Editing a nanobody against ribosomal protein eL33

The target was the large ribosomal subunit protein eL33 from Thermoproteota, and the binder was a nanobody. All structures and binding effects here were predicted by computer, not measured in a lab.

Target sequence: MAETQIKVYTGVILGYRRGSNTQYERQMLIRVDGINSRSEASRLIGWRVAYRDKKGRVFKGKIVRVHGNKGVVIAVFDPPLPGQAIGDNVYIYPKGVILEF

Starting nanobody: DVQLVESGGGLVQAGGSLRLSCAASGFNIGRYVMYWGRQAPGKGREWVSFISSGGALRAYASSVKGRFTISRDNAKNTLYLQMNNLKPEDTALYYCAKGPSIYSFDDIDSWGQGTQVTVSS

Computed backbone of the complex, before any changes:
Amino acid sequence: MAETQIKVYTGVILGYRRGSNTQYERQMLIRVDGINSRSEASRLIGWRVAYRDKKGRVFKGKIVRVHGNKGVVIAVFDPPLPGQAIGDNVYIYPKGVILEF
Amino acid sequence: DVQLVESGGGLVQAGGSLRLSCAASGFNIGRYVMYWGRQAPGKGREWVSFISSGGALRAYASSVKGRFTISRDNAKNTLYLQMNNLKPEDTALYYCAKGPSIYSFDDIDSWGQGTQVTVSS
Repeated sequence: MAETQIKVYTGVILGYRRGSNTQYERQMLIRVDGINSRSEASRLIGWRVAYRDKKGRVFKGKIVRVHGNKGVVIAVFDPPLPGQAIGDNVYIYPKGVILEF
Repeated sequence: DVQLVESGGGLVQAGGSLRLSCAASGFNIGRYVMYWGRQAPGKGREWVSFISSGGALRAYASSVKGRFTISRDNAKNTLYLQMNNLKPEDTALYYCAKGPSIYSFDDIDSWGQGTQVTVSS
């Protein structure tokens, strides 16, 4: 029986995505709690991400790709996250869920 | 002995408002994720909203966004659902539940008996 899964994950911002000589300022690596494989992480592509800073400001992003094989994803944020968000917690949630802080 | 008792349902015209209550006993609601769900006749159980243990995060199904507000009063150990601008499709048995996390609505195995909300056109 297929039912819509309502689930909200937590995760930790690991840092900015980087290339050889490039930092992608809008793209963040996120380790998703409870997700430990590329297969599991791939189901989260398209899911939304919310970060709330200590002043209560909310930043929203979207998971666009999987990074590696251990449950890390890449999310695009607009506006970009500040560097002080690195190490902080985020919420990861499906389309159809509305979060309010 | 966890108990959850819903009240505040009734018959209301479309566009109207109701406030549902969920009186909890046997635990402190402020320490848990608390949920509202609903079940319309002939349909499966649908989540409506939750509020996190600290109260800092609230979540809603998109179908009720802007119309429903979840809240709680820890001193009264009571969870609330304010429902505004009600529509006939909101007709359902509404129930609350206690959960230890915000990870999954489908993992809740214990609900109150519910309070009926009927919205006429």

Residues are numbered sequentially along each chain, not by an antibody scheme. The starting design sat against both ends of the target chain. Its CDR3 residues Y103 and F105 formed backbone hydrogen bonds with target V8 and I6, while S104 rested against target K7. Binder R58, Y60 and S62 paired their backbones with target E100, I98 and G96. Around these bonds, binder W47, F50 and L57 covered a largely hydrophobic surface.

1. A59W was expected to weaken binding sharply. The small CDR2 alanine had only grazed target V97, I98 and L99, and with tryptophan the complex could not be modelled reliably. A bulky ring between binder R58 and Y60 probably left too little room for the backbones to pair.

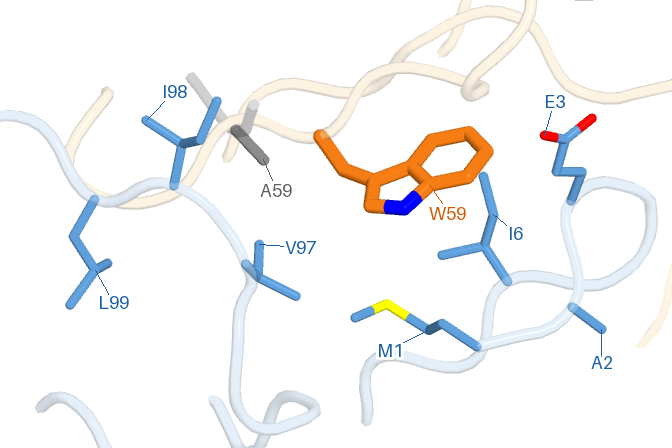
A59W near target I6, V97, I98 and L99, with the old side chain gray, the new one orange and the target blue. Only one of the repeated predictions is pictured each time, with dashes for its possible hydrogen bonds; the discussion ignores those that don't recur across predictions.

2. The computed binding call for Y103L was a loss. Tyrosine had lain against target V8 and bonded to its backbone, whereas leucine met target T10 instead. Binder F105 also lost its backbone bond to target I6, suggesting that the ring helped align this stretch of CDR3.

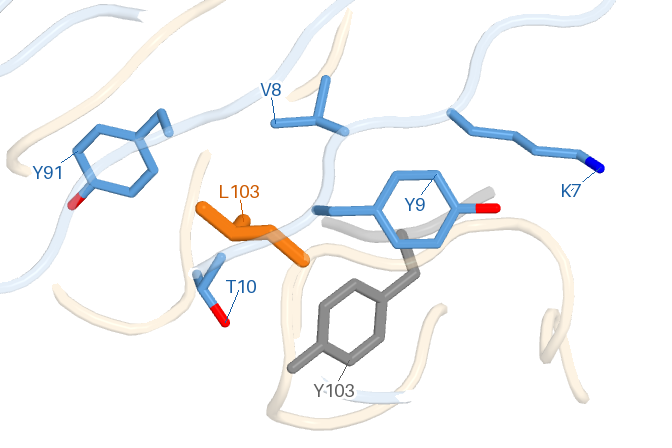
Y103L with target V8, T10 and Y91.

3. Swapped into the best design so far, A56P+L57I+I102L impaired predicted binding. Isoleucine 57 kept the contacts with target Y91, L99 and F101, and proline 56 stayed peripheral. Binder Y103 gained packing and D106 a salt bridge to target K7, but binder S62 no longer rested against target G96 and I98. No single edit could be blamed.

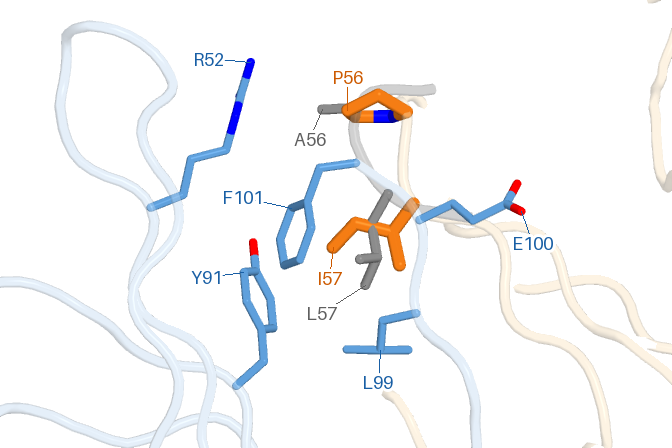
L57I and A56P near target Y91, L99, E100 and F101.

4. Under the A56G variant, the modelled interaction was essentially unaffected. Alanine and glycine both just brushed target E100 and F101, with glycine also skimming target R52, so the methyl group seemed dispensable. The starting design stayed in place.

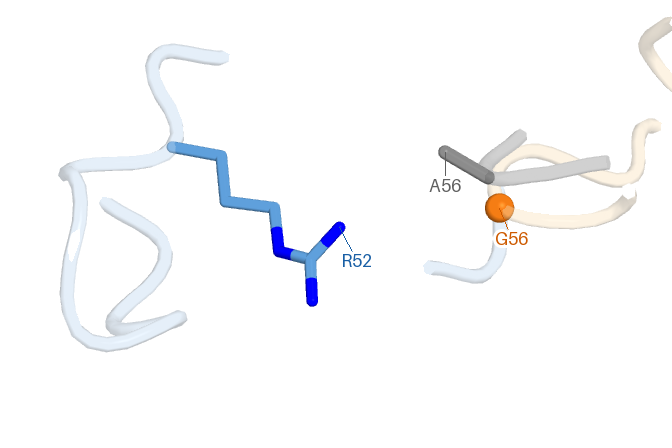
A56G beside target R52.

5. R58L+A59L+Y103R was expected to weaken binding greatly. It altered the binder's backbone partners for target E100 and V8 while enlarging residue 59, and no dependable binding arrangement emerged. Disturbing both halves of the interface may have been too much.

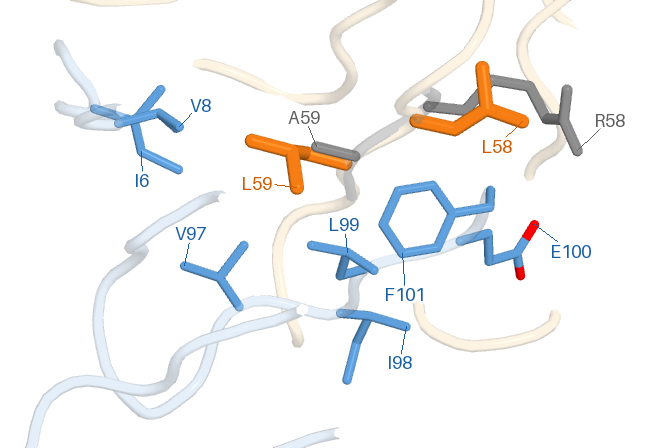
A59L and R58L facing target V97 through F101.

6. The predicted binding call for F105W was a gain. Tryptophan kept phenylalanine's backbone bond and side-chain contact with target I6. Its larger ring may have covered that hydrophobic residue better, although no new contact accounted for the improvement. The edit was carried forward.

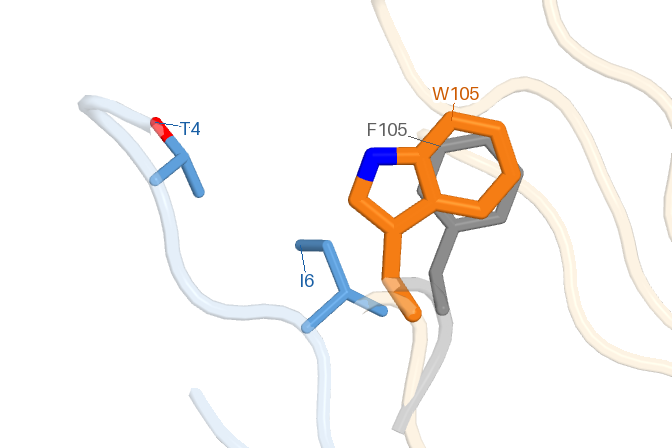
F105W beside target T4 and I6.

7. Added to the best design so far, A56D+Y103F+D106R reduced predicted binding. Phenylalanine preserved tyrosine's contacts with target V8, aspartate 56 remained at the rim, and arginine 106 gave up a faint contact with target Q5. These small differences did not explain the loss.

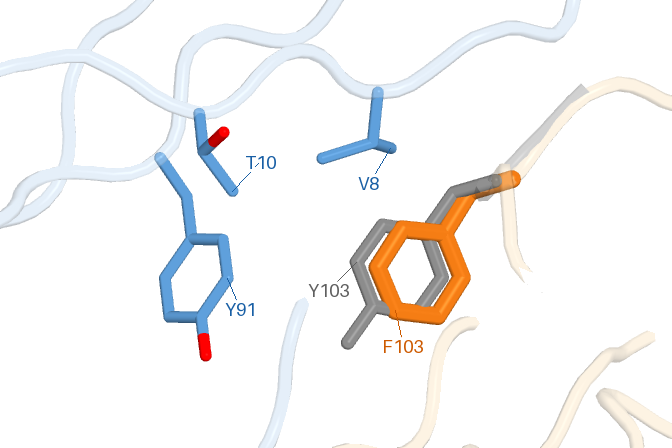
Y103F with target V8, T10 and Y91.

8. With S104D, the computed interaction was about the same. Aspartate lay against target K7 as serine had, and added a salt bridge. The cost of drawing charged groups out of water may have offset their attraction. The variant was not adopted.

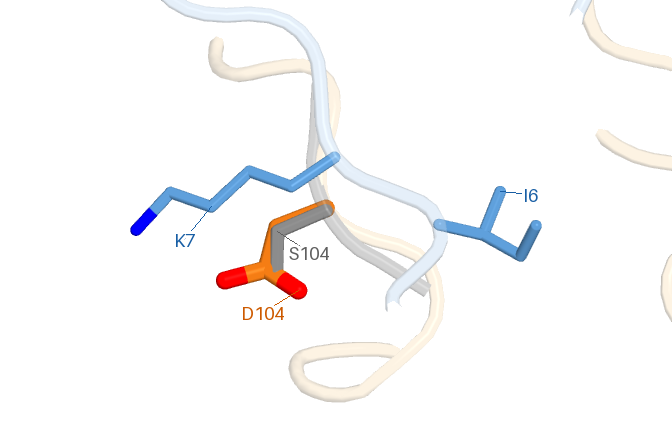
S104D next to target I6 and K7.

9. G30S+S104D+D106R was expected to weaken binding. Binder D104 again formed a salt bridge with target K7, and residue 30 stayed off the interface. Arginine 106 hydrogen-bonded to target Q5 but brought its positive charge close to that same lysine. Repulsion in this arrangement was a possible cause, though not an isolated one.

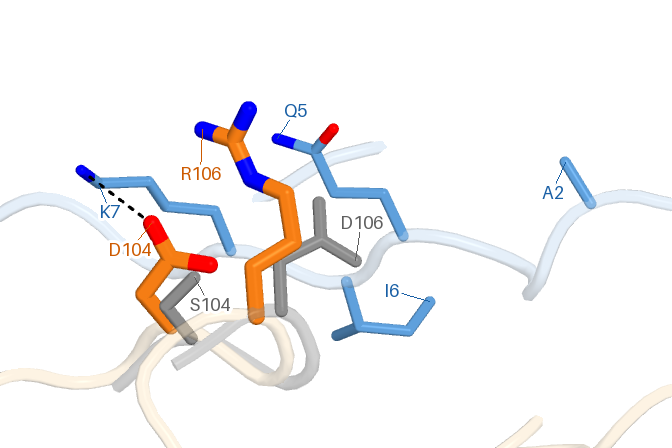
S104D and D106R near target Q5, I6 and K7.

10. The modelled binding call for A56G+S104D+I108V was a gain. Aspartate supplied the salt bridge to target K7, glycine stayed at the rim, and neither residue at 108 made lasting contact. Since A56G and S104D had each been neutral alone, the benefit may have come from I108V or from the combination. All three joined F105W in the best design so far.

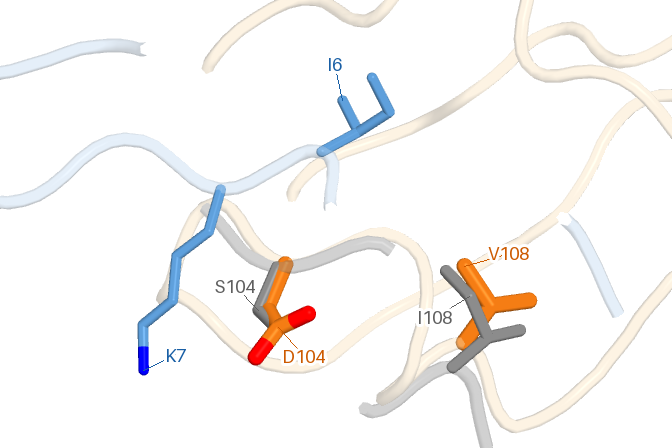
S104D and I108V with target I6 and K7.

11. Introduced into that design, D104L severely impaired predicted binding. Leucine still leaned on target K7 but could not pair with its charge. Serine had managed without a salt bridge too, so placing a greasy side chain in a polar spot probably added to the cost.

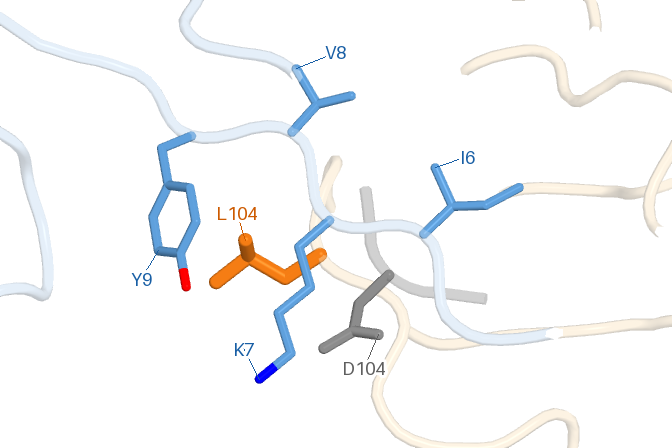
D104L beside target I6 through Y9.

12. Under G56R+Y103Q+D104Y, the modelled interaction was strongly disfavoured. Arginine 56 approached the like-charged target R52, glutamine 103 lost hold of target V8, and tyrosine 104 met target Y9 instead of K7. The nanobody shifted, and its W105 lost the backbone bond to target I6. A new salt bridge from binder D106 to target K7 evidently did not compensate.

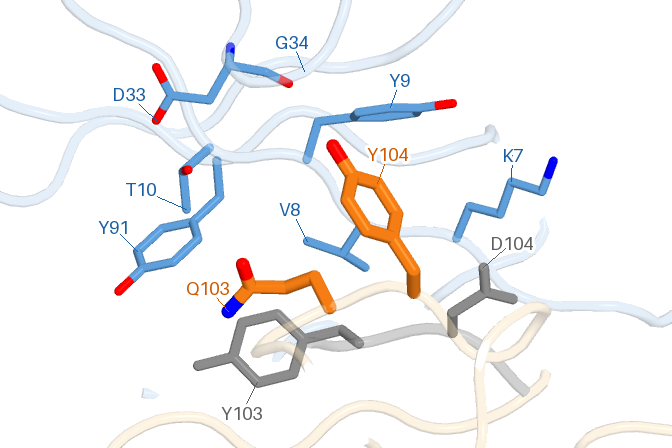
Y103Q and D104Y near target K7, V8, Y9 and T10.

13. R58K+Y103D+D104I was expected to weaken binding drastically. The nanobody could not be placed with confidence. Lysine kept the charge at 58, but the other edits removed the ring on target V8 and the acid beside target K7, making them the likelier causes.

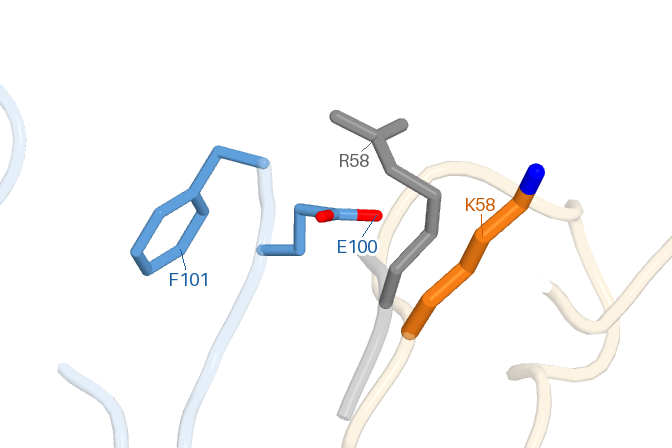
R58K with target E100 and F101.

14. The computed call for G56W+Y103Q+D104W was a large loss of binding. No trustworthy complex was available to inspect. The variant gave up the side chains serving target V8 and K7 and introduced two bulky rings, any of which could have contributed.

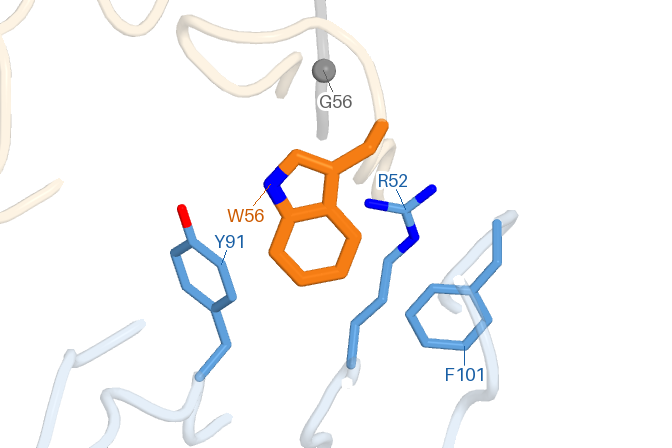
G56W near target R52, Y91 and F101.

15. Swapped into the best design so far, Y103P+D104S+W105F greatly impaired predicted binding. Proline, which restricts the backbone and lacks an amide hydrogen, no longer bonded to target V8. Serine lost the salt bridge to target K7, while phenylalanine held on to target I6. Because earlier edits were also reversed, proline's share was uncertain.

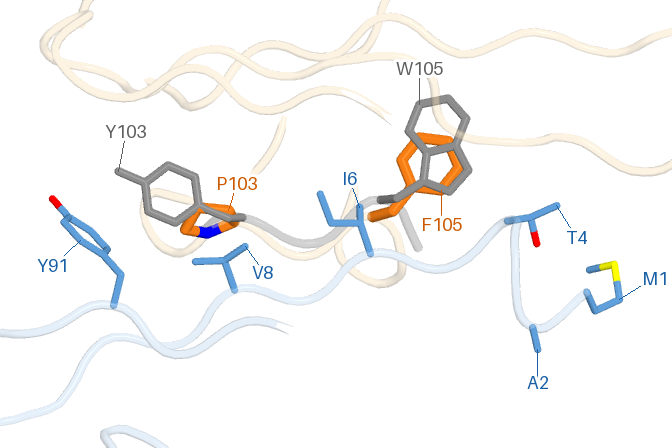
W105F and Y103P with target T4, I6, V8 and Y91.

16. With R58F+Y103M+W105F, the predicted interaction was heavily disfavoured. Binder R58 had hydrogen-bonded to target E100 and F101, while the CDR3 rings had covered target V8 and I6. No reliable fit survived the edits, so their separate effects could not be traced.

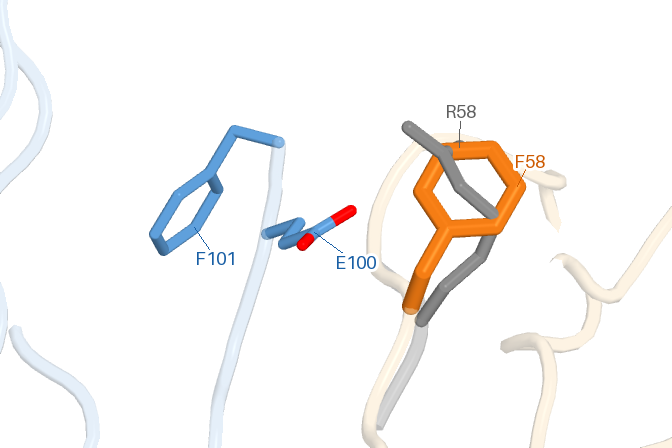
R58F beside target E100 and F101.

17. V33T+P100G+I102G was expected to improve binding. None of these binder positions touched the target consistently, before or after. Elsewhere, binder W47 gained contact with target T4 and Q5, and binder F50 with target I6, while binder S62 lost its packing against target I98. The glycines may have let CDR3 relax and the nanobody settle differently. All three edits were kept.

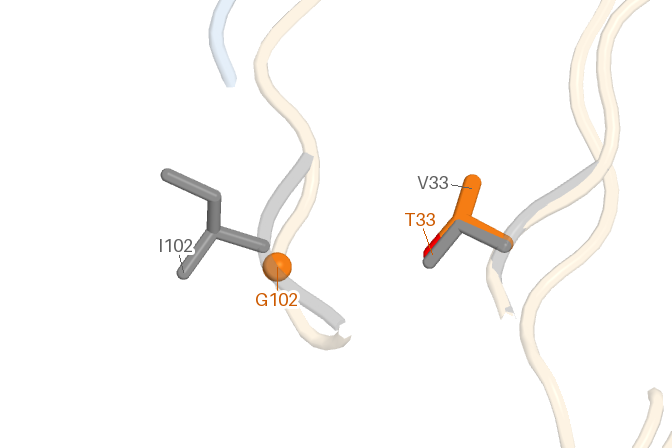
I102G and V33T, with no target residue near enough to draw.

18. The predicted binding call for G30S+G56D+D106R was no real change. Serine 30 stayed clear of the target, aspartate 56 skimmed target E100 and F101, and arginine 106 only brushed target Q5 and K7. Binder R45 gained a backbone bond to target T4 without evident benefit, and the edits were dropped.

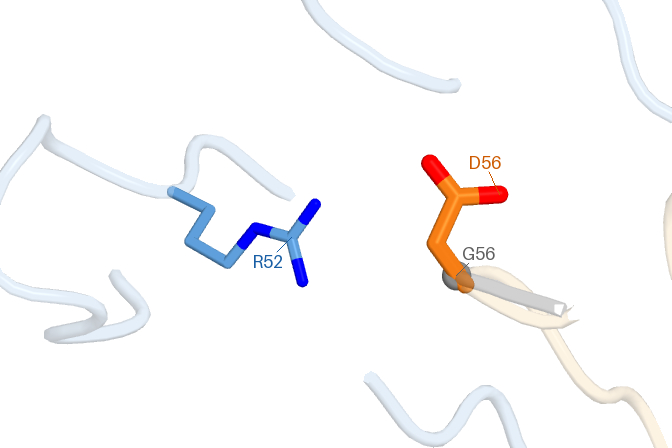
G56D beside target R52.

19. Applied to the best design so far, Y35A+L57G+Y103G sharply reduced predicted binding. Binder L57 had covered target Y91, L99 and F101, binder Y103 had met target V8 and Y91, and binder Y35 had grazed target I6. Stripping these side chains left no credible complex, probably because so much hydrophobic contact disappeared.

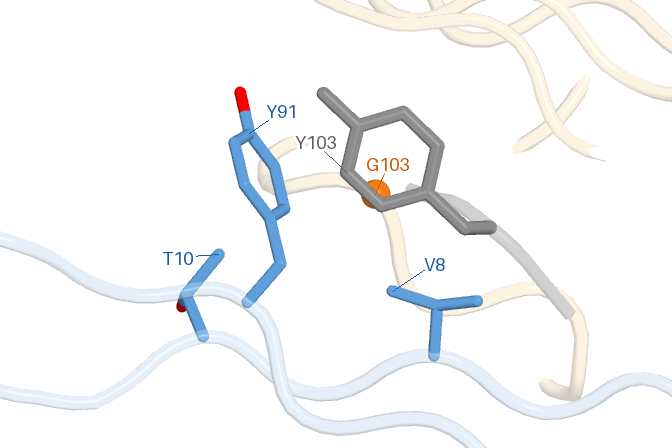
Y103G with target V8, T10 and Y91.

The best design overall was variant 17, carrying V33T+A56G+P100G+I102G+S104D+F105W+I108V. It was predicted to bind far better than the start, with a confidently modelled interface.

Final nanobody: DVQLVESGGGLVQAGGSLRLSCAASGFNIGRYTMYWGRQAPGKGREWVSFISSGGGLRAYASSVKGRFTISRDNAKNTLYLQMNNLKPEDTALYYCAKGGSGYDWDDVDSWGQGTQVTVSS

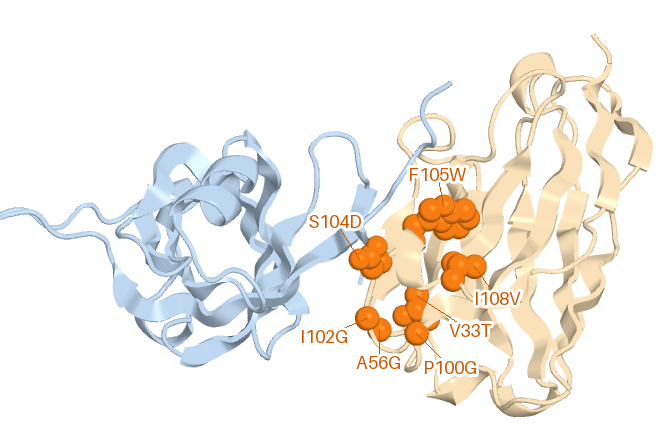
The final complex, with the target pale blue, the binder pale orange and side chains that differ from the start as orange spheres.

For this target, the predictions favoured a binder that paired its backbone with both terminal segments and covered the hydrophobic residues alongside. In CDR3, that meant tyrosine at 103 against target V8 and Y91, aspartate at 104 beside target K7, and tryptophan at 105 over target Q5 and I6. Only the tryptophan improved predicted binding as a lone edit. At the target's other end, binder R58 and Y60 supplied backbone bonds, with R58 also forming a salt bridge to target E100. Binder W47, F50 and L57 provided hydrophobic cover, though none was tested alone.

The predictions also favoured keeping binder position 59 small, and rewarded a set of edits outside the contact surface that included glycines at 100 and 102. Position 56 tolerated alanine, glycine or aspartate, while arginine at 106 never featured in a gain. The clearest things to avoid were bulk at 59, large hydrophobic side chains at 104 and replacing Y103: every variant that did any of these, often alongside other edits, was predicted to bind more weakly.